Researcher: Which surface of the target does this nanobody cover? The target is an HTH arsR-type domain-containing protein, possibly a single domain of it.

Target sequence: MMSAMRAFKHPLPAELTLERLLYALSDPVRLEIVRCLSSVAEATCGELDGGRPKSSMSHHFRVLRDAGLVHTRNIGTTHMNSLRTDELDIRFPGLLRCILSQD

Starting nanobody: EVQLVESGGGLVQPGGSLTLSCAASGFSFSDKVMAWYRQAPGKKRELVAGISSRGRAKYMDSVKGRFTISRDNAKNSVYLQMNSLRAEDTAVYYCATAGYGRFGPLKNERFVKLWGQGTLVTVSS

Predicted structure:
């Protein structure tokens, strides 16, 4: 299937809120996903799942997308995920970097 | 230029000691997790030790108690002190970074952001 067949919905930059961002990052699995994505341009769900069930991972990615942290695009049958770093840094300057650099 | 440069590899007898160094340049070193990996001939590359930005260390079981990872943020350097060396420690050792935070991203090489060129350690009589 071509990537345009089922596009994921992502919040516009004006729709990003601090409370959604903080909620999304308050979970250790989602925090790990974001840390992994900060190291690469894109990664598949399988690369990010840590051996966890697909249904659990689908939930985590949905929360991350709704918060504006992750962008998901389709390439054939594969979902590619990336971190919306530039948009988040415009909206919340330096915040994500500060959070991710903590032990 | 963005790079990691390892040094300190060489030939050492079993039971001996060696210190590896890794100099980083061209990126913000002090807020990154740093790691040493190794690859023995014919084997997959494996995580040996990691060190968080704040100095918390983690080790693979087979090197625990023998190896010590440390960092000097003022010199943009990470070190691996290797004691009580064994033949099975023979490998090319790589310095690496996976980015911010904890050790989770280090478990999968896919998330290593930058690799050094490697330094060979040979443990042999």
């Amino acid at each position: 299937m071509m990537s345009a067949m089922r596009a994921f919905k992502h919040p516009l930059p004006a729709e990003l809120t601090l409370e959604r961002l903080l909620y999304a990052l308050s979970d250790p699995v989602r925090l790990e996903i974001v840390r992994c994505l900060s190291s690469v341009a894109e990664a598949t769900c399988g690369e990010l799942d840590g051996g966890r069930p697909k249904s659990s991972m689908s939930h985590h990615f949905r929360v991350l997308r709704d918060a504006g942290l992750v962008h998901t695009r389709n390439i054939g049958t594969t979902h590619m995920n990336s971190l919306r770093t530039d948009e988040l840094d415009i909206r919340f300057p330096g915040l994500l970097r500060c959070i991710l650099s903590q032990d | 230029e963005v790079q990691l440069v390892e040094s300190g590899g060489g030939l050492v007898q079993p039971g001996g000691s060696l210190t590896l160094s890794c100099a980083a340049s061209g990126f913000s070193f002090s807020d990154k997790v740093m790691a040493w990996y190794r690859q023995a001939p014919g084997k997959k590359r494996e995580l040996v030790a990691g060190i968080s930005s704040r100095g918390r260390a983690k080790y693979m079981d087979s090197v625990k108690g023998r190896f010590t990872i440390s960092r000097d943020n003022a010199k943009n350097s990470v070190y691996l002190q290797m004691n009580s060396l064994r033949a099975e420690d023979t490998a090319v050792y790589y310095c690496a970074t996976a980015g911010y935070g904890r050790f989770g991203p280090l478990k999968n090489e896919r998330f290593v952001k930058l690799w050094g060129q490697g330094t060979l350690v040979t443990v042999s009589s």

Modeller: It covers a mostly helical patch, from Glu32 to Leu48 and from Arg97 to the terminal Asp103. The binder's CDR3 loop makes most of the contacts, while CDR2 meets the target's tail. All the structures and binding effects here are computed, not measured.

Researcher: The first round mutates binder arginine 110 to lysine. The arginine lies against target Val40, salt-bridges Glu47 and hydrogen-bonds to the Glu42 backbone. How does the bound state respond?

Modeller: It is predicted to be destabilised. Lysine keeps the salt bridge and touches target Ala43, but loses Val40 and the backbone bond, so charge alone seems insufficient.

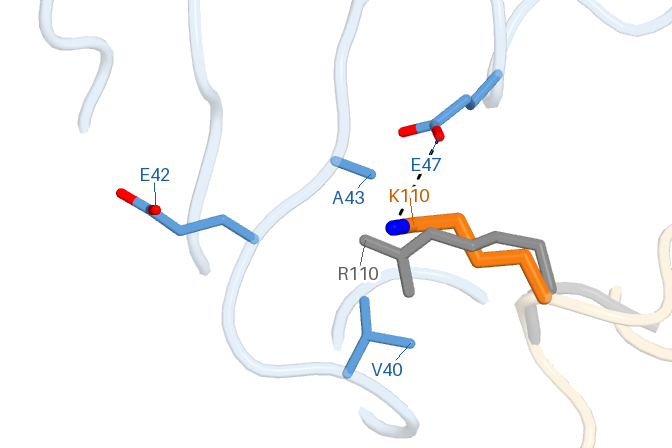
Arginine 110 to lysine, with the old side chain gray, the new one orange, and target Val40, Glu42, Ala43 and Glu47 blue. Here and below, any dashes link polar atoms that lie close in one sampled model; some don't hold up in repeat predictions, and the text doesn't count them.

Researcher: Binder Gly104 grazes target Glu32. Is binding up, down or flat after glycine 104 to leucine?

Modeller: Far down, by prediction. No reliable pose emerges, so I can only infer that leucine is too bulky there.

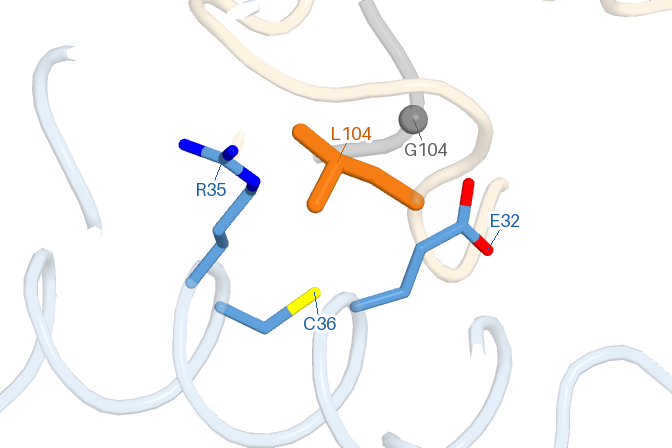
Glycine 104 to leucine, with target Glu32, Arg35 and Cys36.

Researcher: Binder Arg102 rests against target Arg35 and Asp103. What does arginine 102 to aspartate do to affinity?

Modeller: It raises predicted affinity, and this becomes the working design. Asp102 still touches Arg35, and binder Ser52 now packs against Asp103. Removing a positive charge from beside another probably relieves repulsion.

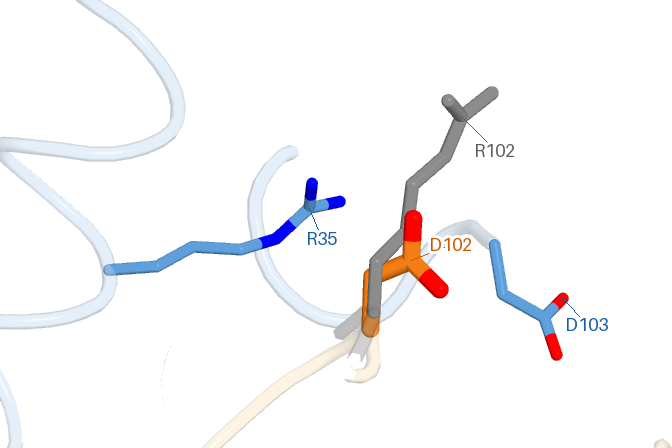
Arginine 102 to aspartate, with target Arg35 and Asp103.

Researcher: Would ordering arginine 110 to tyrosine, at the contact with target Val40, Glu42 and Glu47, give me a better binder?

Modeller: No, an equivalent one is expected, so Arg110 stays. Tyrosine has no salt bridge, but keeps the Glu42 backbone bond and lies against Val40, Ala43 and Glu47. That suggests reach and hydrogen bonding matter more than charge.

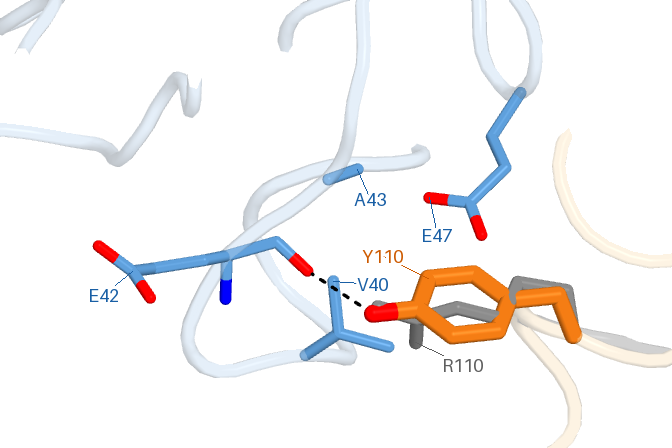
Arginine 110 to tyrosine, with target Val40, Glu42, Ala43 and Glu47.

Researcher: Binder Tyr100 leans on target Arg97 and Leu100. Will the tyrosine 100 to tryptophan variant bind worse?

Modeller: Yes, worse in the prediction. Tryptophan touches the same residues, so the contacts don't explain the loss.

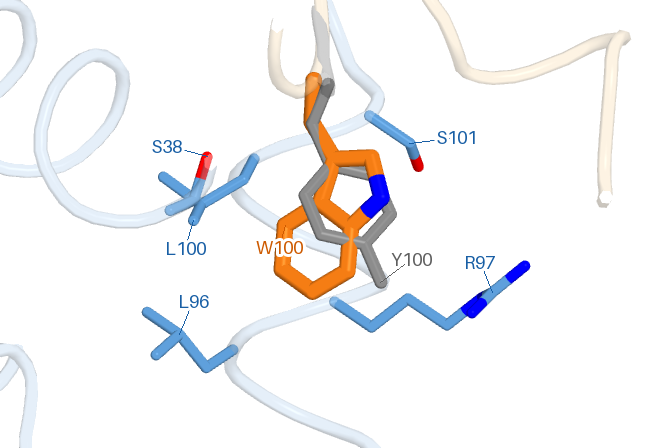
Tyrosine 100 to tryptophan, with target Ser38, Arg97 and Leu100.

Researcher: At that same contact with Arg97 and Leu100, how does tyrosine 100 to arginine affect the bound state?

Modeller: The modelled complex is greatly destabilised, with no dependable pose. Trading an aromatic ring for a positive charge beside target Arg97 plausibly costs packing and adds repulsion.

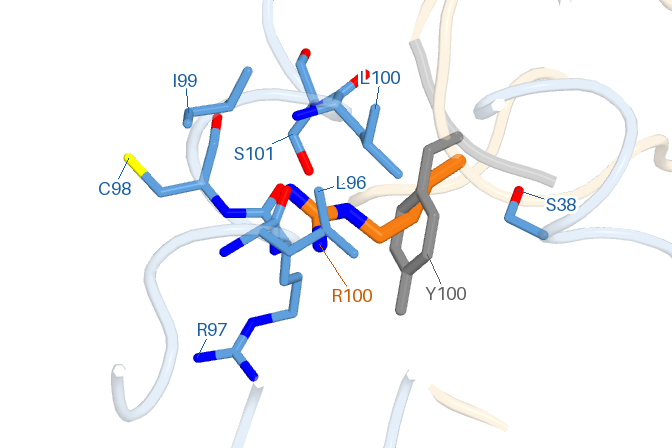
Tyrosine 100 to arginine, laid onto the earlier design's pose, with target Ser38, Arg97 and Leu100.

Researcher: Binder Lys113 touches target Ser39. Up, down or flat after lysine 113 to asparagine?

Modeller: Predicted binding is up, and Asn113 joins Asp102 in the working design. It keeps the contact and adds a hydrogen bond to the Ser39 backbone, which its short amide seems well placed to make.

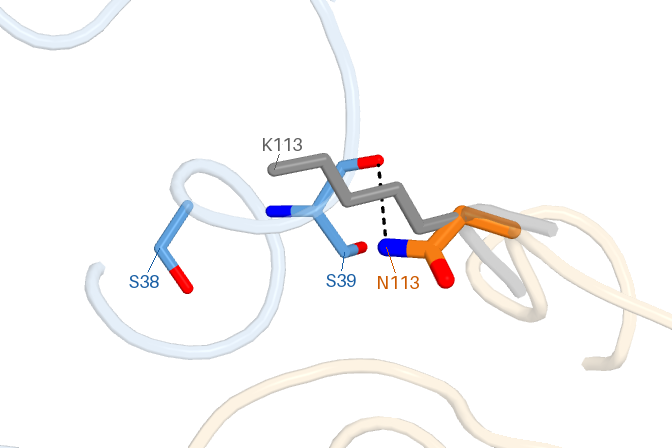
Lysine 113 to asparagine, with target Ser38 and Ser39.

Researcher: This round pairs glycine 104 to serine with arginine 110 to tyrosine. The glycine skims target Glu32 and Cys36, and the arginine meets Val40, Glu42 and Glu47. What happens to affinity?

Modeller: Computed affinity is about unchanged, so neither is kept. Ser104 settles against Glu32, Tyr110 retains the Glu42 bond, and binder Asn108 bonds to the Glu47 backbone, while the salt bridge goes. New contacts need not bring a net gain.

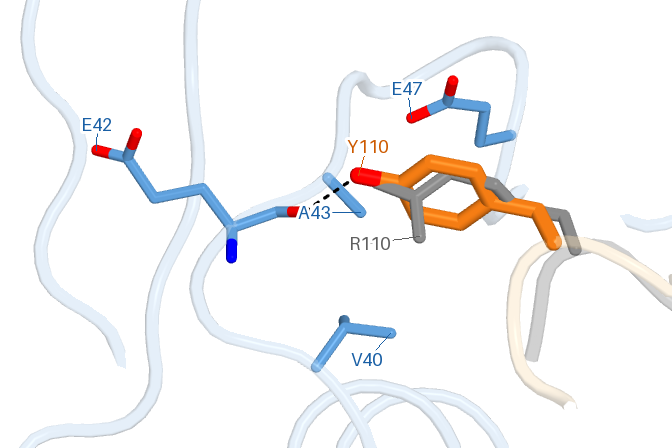
Arginine 110 to tyrosine, with target Val40, Glu42, Ala43 and Glu47.

Researcher: Binder Tyr100 now touches target Ser38 as well as Arg97 and Leu100, and Gly104 still skims Glu32 and Cys36. Would tyrosine 100 to tryptophan plus glycine 104 to serine give a better binder?

Modeller: No, a predicted equivalent, and the working design stands. Trp100 adds target Leu96 and a backbone bond to Ser38, and Ser104 meets Glu32. Binder Asp31 and Gly99 also engage target Arg97 and Ser39, respectively. Tryptophan's earlier penalty is absent, but both Ser104 and Asn113 are new since then, so the cause is unclear.

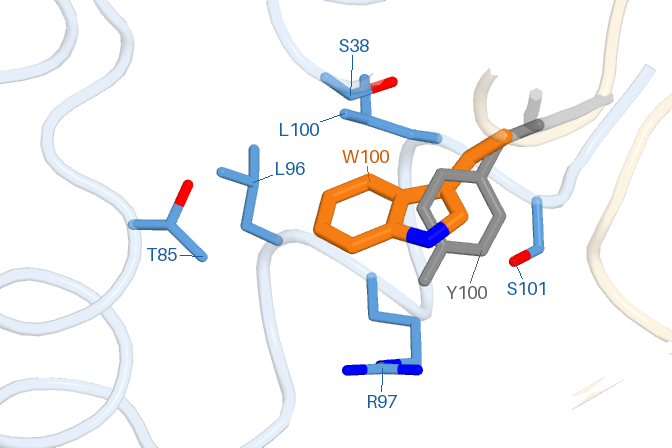
Tyrosine 100 to tryptophan, with target Ser38, Leu96, Arg97 and Leu100.

Researcher: In CDR2, Arg54 hydrogen-bonds to target Gln102 and touches Asp103, while binder Arg110 holds Val40, Glu42 and Glu47. Will arginine 54 to asparagine with arginine 110 to histidine bind worse?

Modeller: Yes, far worse, as modelled. Asn54 bonds to Asp103 instead of Gln102, and His110 merely touches Glu47. Losing the Glu42 bond echoes the lysine result, though either mutation could be responsible.

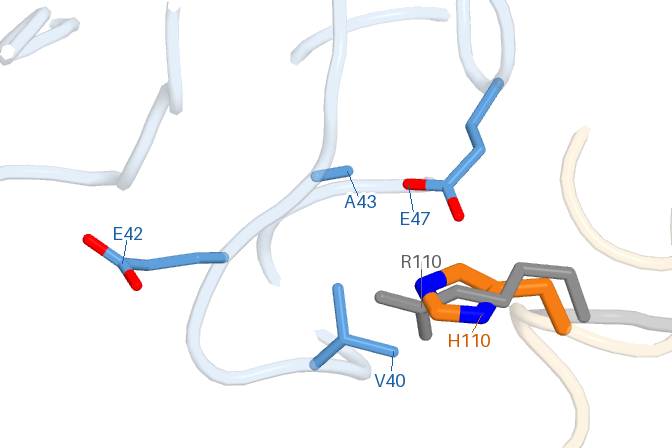
Arginine 110 to histidine, with target Val40, Glu42, Ala43 and Glu47.

Researcher: Binder Phe111 nestles among target Cys36, Val40, Ala43, Glu47 and Leu48. Its backbone bonds to Ser39, as does binder Asn113. How would you characterise the bound state after phenylalanine 111 to histidine and asparagine 113 to histidine?

Modeller: Strongly destabilised in the prediction, with no trustworthy pose. A polar ring probably suits that largely hydrophobic patch poorly, but the two effects can't be separated.

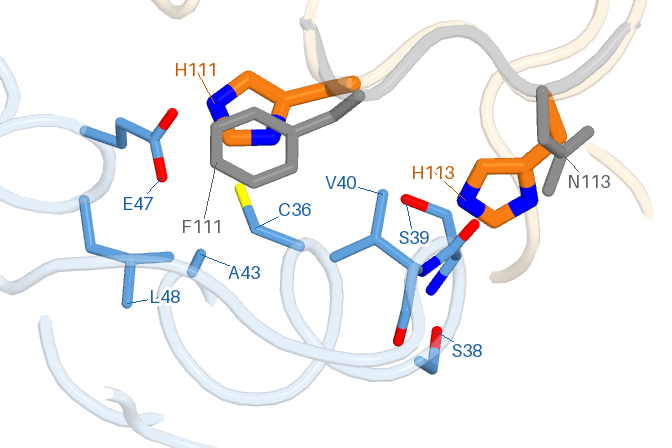
Phenylalanine 111 to histidine and asparagine 113 to histidine, laid onto the earlier design's pose, with target Cys36, Ser39, Val40 and Leu48.

Researcher: Binder Asp102 currently salt-bridges target Arg35. Up, down or flat after aspartate 102 to glycine?

Modeller: Predicted binding is flat, so Asp102 stays. Glycine hardly reaches Arg35, which suggests the earlier gain here came mainly from removing arginine.

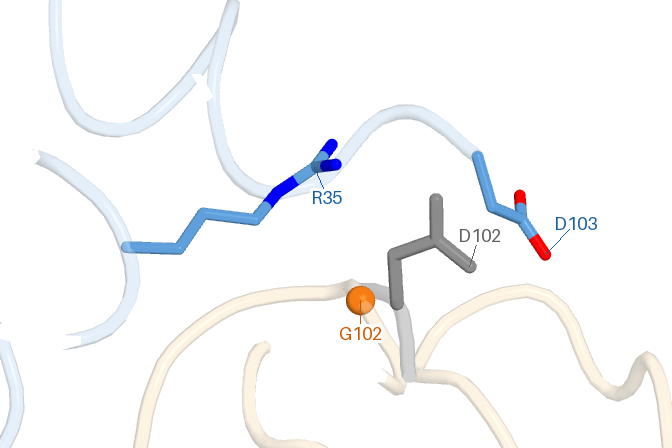
Aspartate 102 to glycine, with target Arg35 and Asp103.

Researcher: Tell me what arginine 110 to tyrosine with phenylalanine 111 to leucine does to affinity. The old pair covers target Cys36, Ser39, Val40, Glu42, Ala43, Glu47 and Leu48.

Modeller: It lowers computed affinity sharply, and the binder can't be placed reliably. Since Tyr110 was tolerated earlier, leucine is the likelier cause, perhaps because it can't fill the space the phenyl ring occupies.

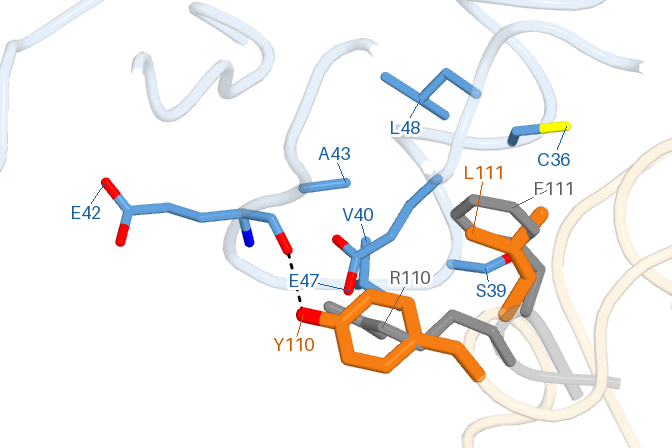
Phenylalanine 111 to leucine and arginine 110 to tyrosine, with target Cys36, Val40, Glu47 and Leu48.

Researcher: Binder Gly101 lightly brushes target Arg35 and the stretch from Leu100 to Asp103. Would ordering glycine 101 to glutamate improve on what I have?

Modeller: No, a much worse binder is expected, without a credible pose. There may be no room for a side chain, and an acid could also repel Asp103.

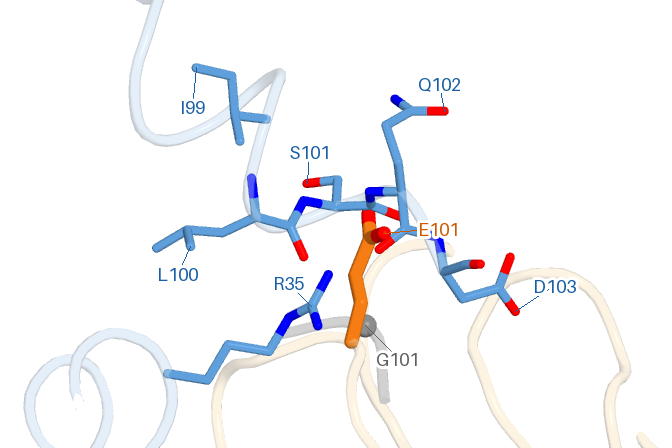
Glycine 101 to glutamate, laid onto the earlier design's pose, with target Arg35, Leu100 and Asp103.

Researcher: Binder Arg54 contacts target Gln102 and Asp103, and Gly104 grazes Glu32 and Cys36. Will arginine 54 to tyrosine with glycine 104 to lysine bind worse?

Modeller: Yes, the prediction is far worse. Tyr54 keeps both partners and Lys104 meets Glu32. Binder Ser52 loses its packing against Asp103, while Gly99 gains a backbone bond to target Ser39. These shifts hardly explain the drop. Bulk at 104 would fit the leucine result, but it isn't isolated here.

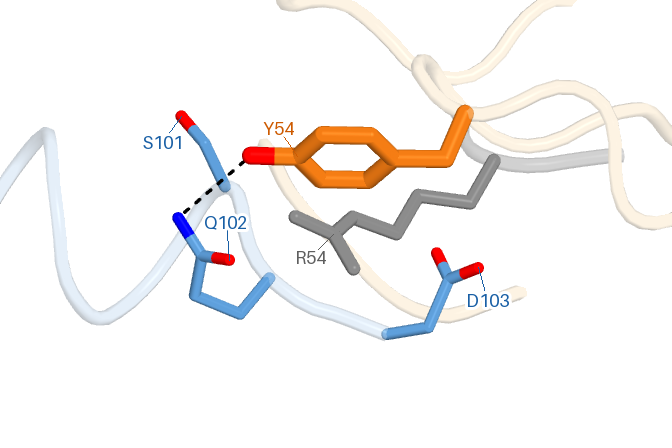
Arginine 54 to tyrosine, with target Ser101, Gln102 and Asp103.

Researcher: How does glycine 104 to serine alone, at that light contact with Glu32 and Cys36, affect the bound state?

Modeller: Its computed stability is essentially unaltered, so Gly104 stays. Serine rests on Glu32, but binder Arg56 loses a salt bridge to target Asp103 and binder Pro105 leaves Cys36. The changes may cancel.

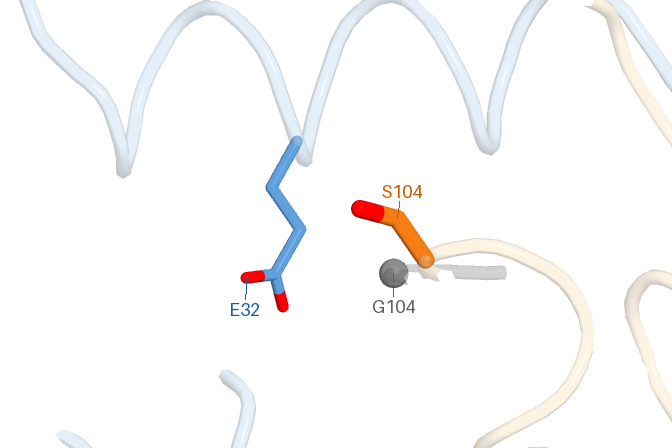
Glycine 104 to serine, with target Glu32.

Researcher: Now aspartate 102 to glycine comes with glycine 104 to serine, changing the residues that salt-bridge target Arg35 and skim Glu32 and Cys36. Up, down or flat?

Modeller: Up, as predicted, and both enter the working design. Gly102 just brushes target Arg35 and Leu100, Ser104 lies against Glu32 and Arg35, and the binder's Gly101 backbone now hydrogen-bonds to Arg35. Binder Ser52 and Arg110 lose packing against Asp103 and Val40, respectively. Neither mutation helps alone, so glycine's flexibility may let the serine-bearing loop settle around Arg35.

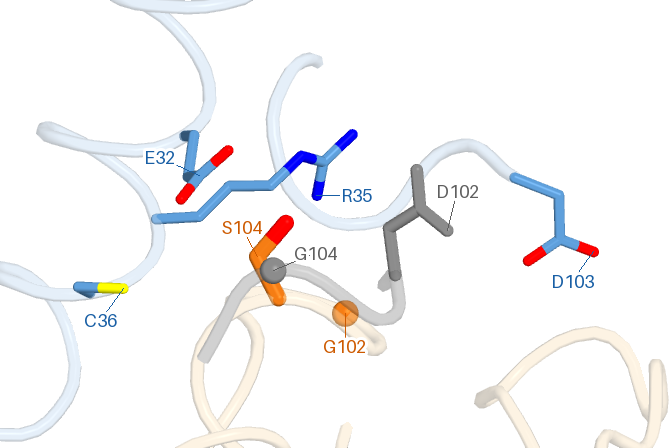
Glycine 104 to serine and aspartate 102 to glycine, with target Glu32, Arg35, Cys36 and Asp103.

Researcher: Binder Tyr100 sits against target Ser38, Arg97 and Leu100. What does tyrosine 100 to phenylalanine do to affinity?

Modeller: It lowers predicted affinity. The ring keeps Arg97 and Leu100 but loses Ser38. Binder Asn113 gains packing against target Ser39, yet the Gly101 bond and Ser104 contact with Arg35 disappear. Tyrosine's hydroxyl may help position the whole loop.

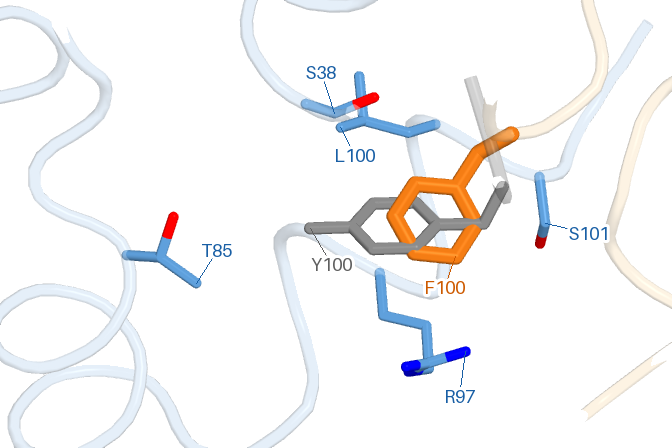
Tyrosine 100 to phenylalanine, with target Ser38, Arg97 and Leu100.

Researcher: Binder Ser104 touches target Glu32 and Arg35, and Pro105 touches Arg35 and Cys36. Would serine 104 to valine with proline 105 to threonine give a better binder?

Modeller: No, a worse one is expected. Both keep their partners, so the contacts offer no explanation. Valine's branching or the loss of proline's rigidity might disturb the loop.

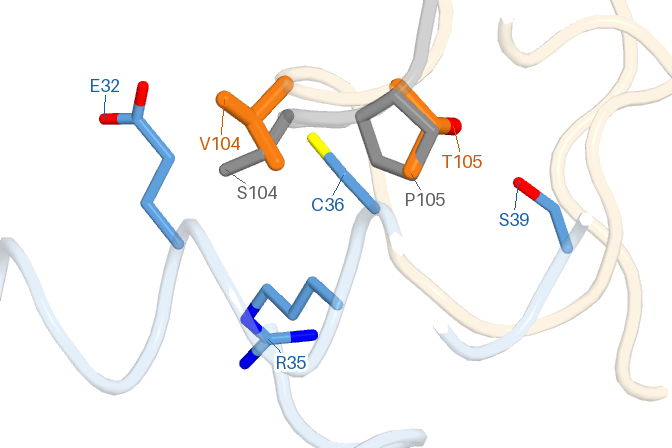
Proline 105 to threonine and serine 104 to valine, with target Glu32, Arg35, Cys36 and Ser39.

Researcher: Which design comes out best overall?

Modeller: The one carrying arginine 102 to glycine, glycine 104 to serine and lysine 113 to asparagine. It is predicted to bind far better than the start, with a confidently modelled interface.

Final sequence: EVQLVESGGGLVQPGGSLTLSCAASGFSFSDKVMAWYRQAPGKKRELVAGISSRGRAKYMDSVKGRFTISRDNAKNSVYLQMNSLRAEDTAVYYCATAGYGGFSPLKNERFVNLWGQGTLVTVSS

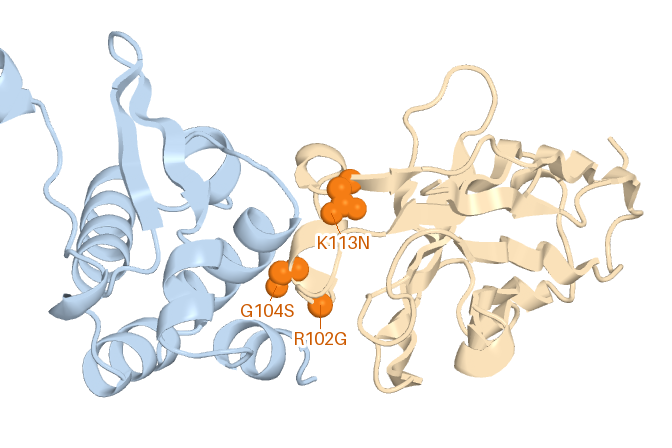
The whole final complex, with the target pale blue, the binder pale orange and the side chains that differ from the start as orange spheres.

Researcher: So what does this target want from a binder?

Modeller: The predictions favor two aromatic anchors in CDR3: Phe111 against target Cys36, Val40, Ala43 and Leu48, and Tyr100, hydroxyl included, against Ser38, Arg97 and Leu100. They also favor hydrogen bonds to the target's backbone, from asparagine at 113 to Ser39 and from arginine or tyrosine at 110 to Glu42.

Around target Arg35 they prefer a loop of compact residues, with Gly101, Gly102 paired with Ser104, and Pro105 retained. At the edges, binder Asp31 salt-bridges target Arg97, and Ser52, Arg54 and Arg56 hold the target's tail, though their individual worth is untested.

They argue against arginine at binder positions 100 and 102, beside the target's own arginines, and against glutamate at 101 or bulk at 104. Replacing Phe111 or Arg54 also looks risky, although that evidence comes only from paired mutations.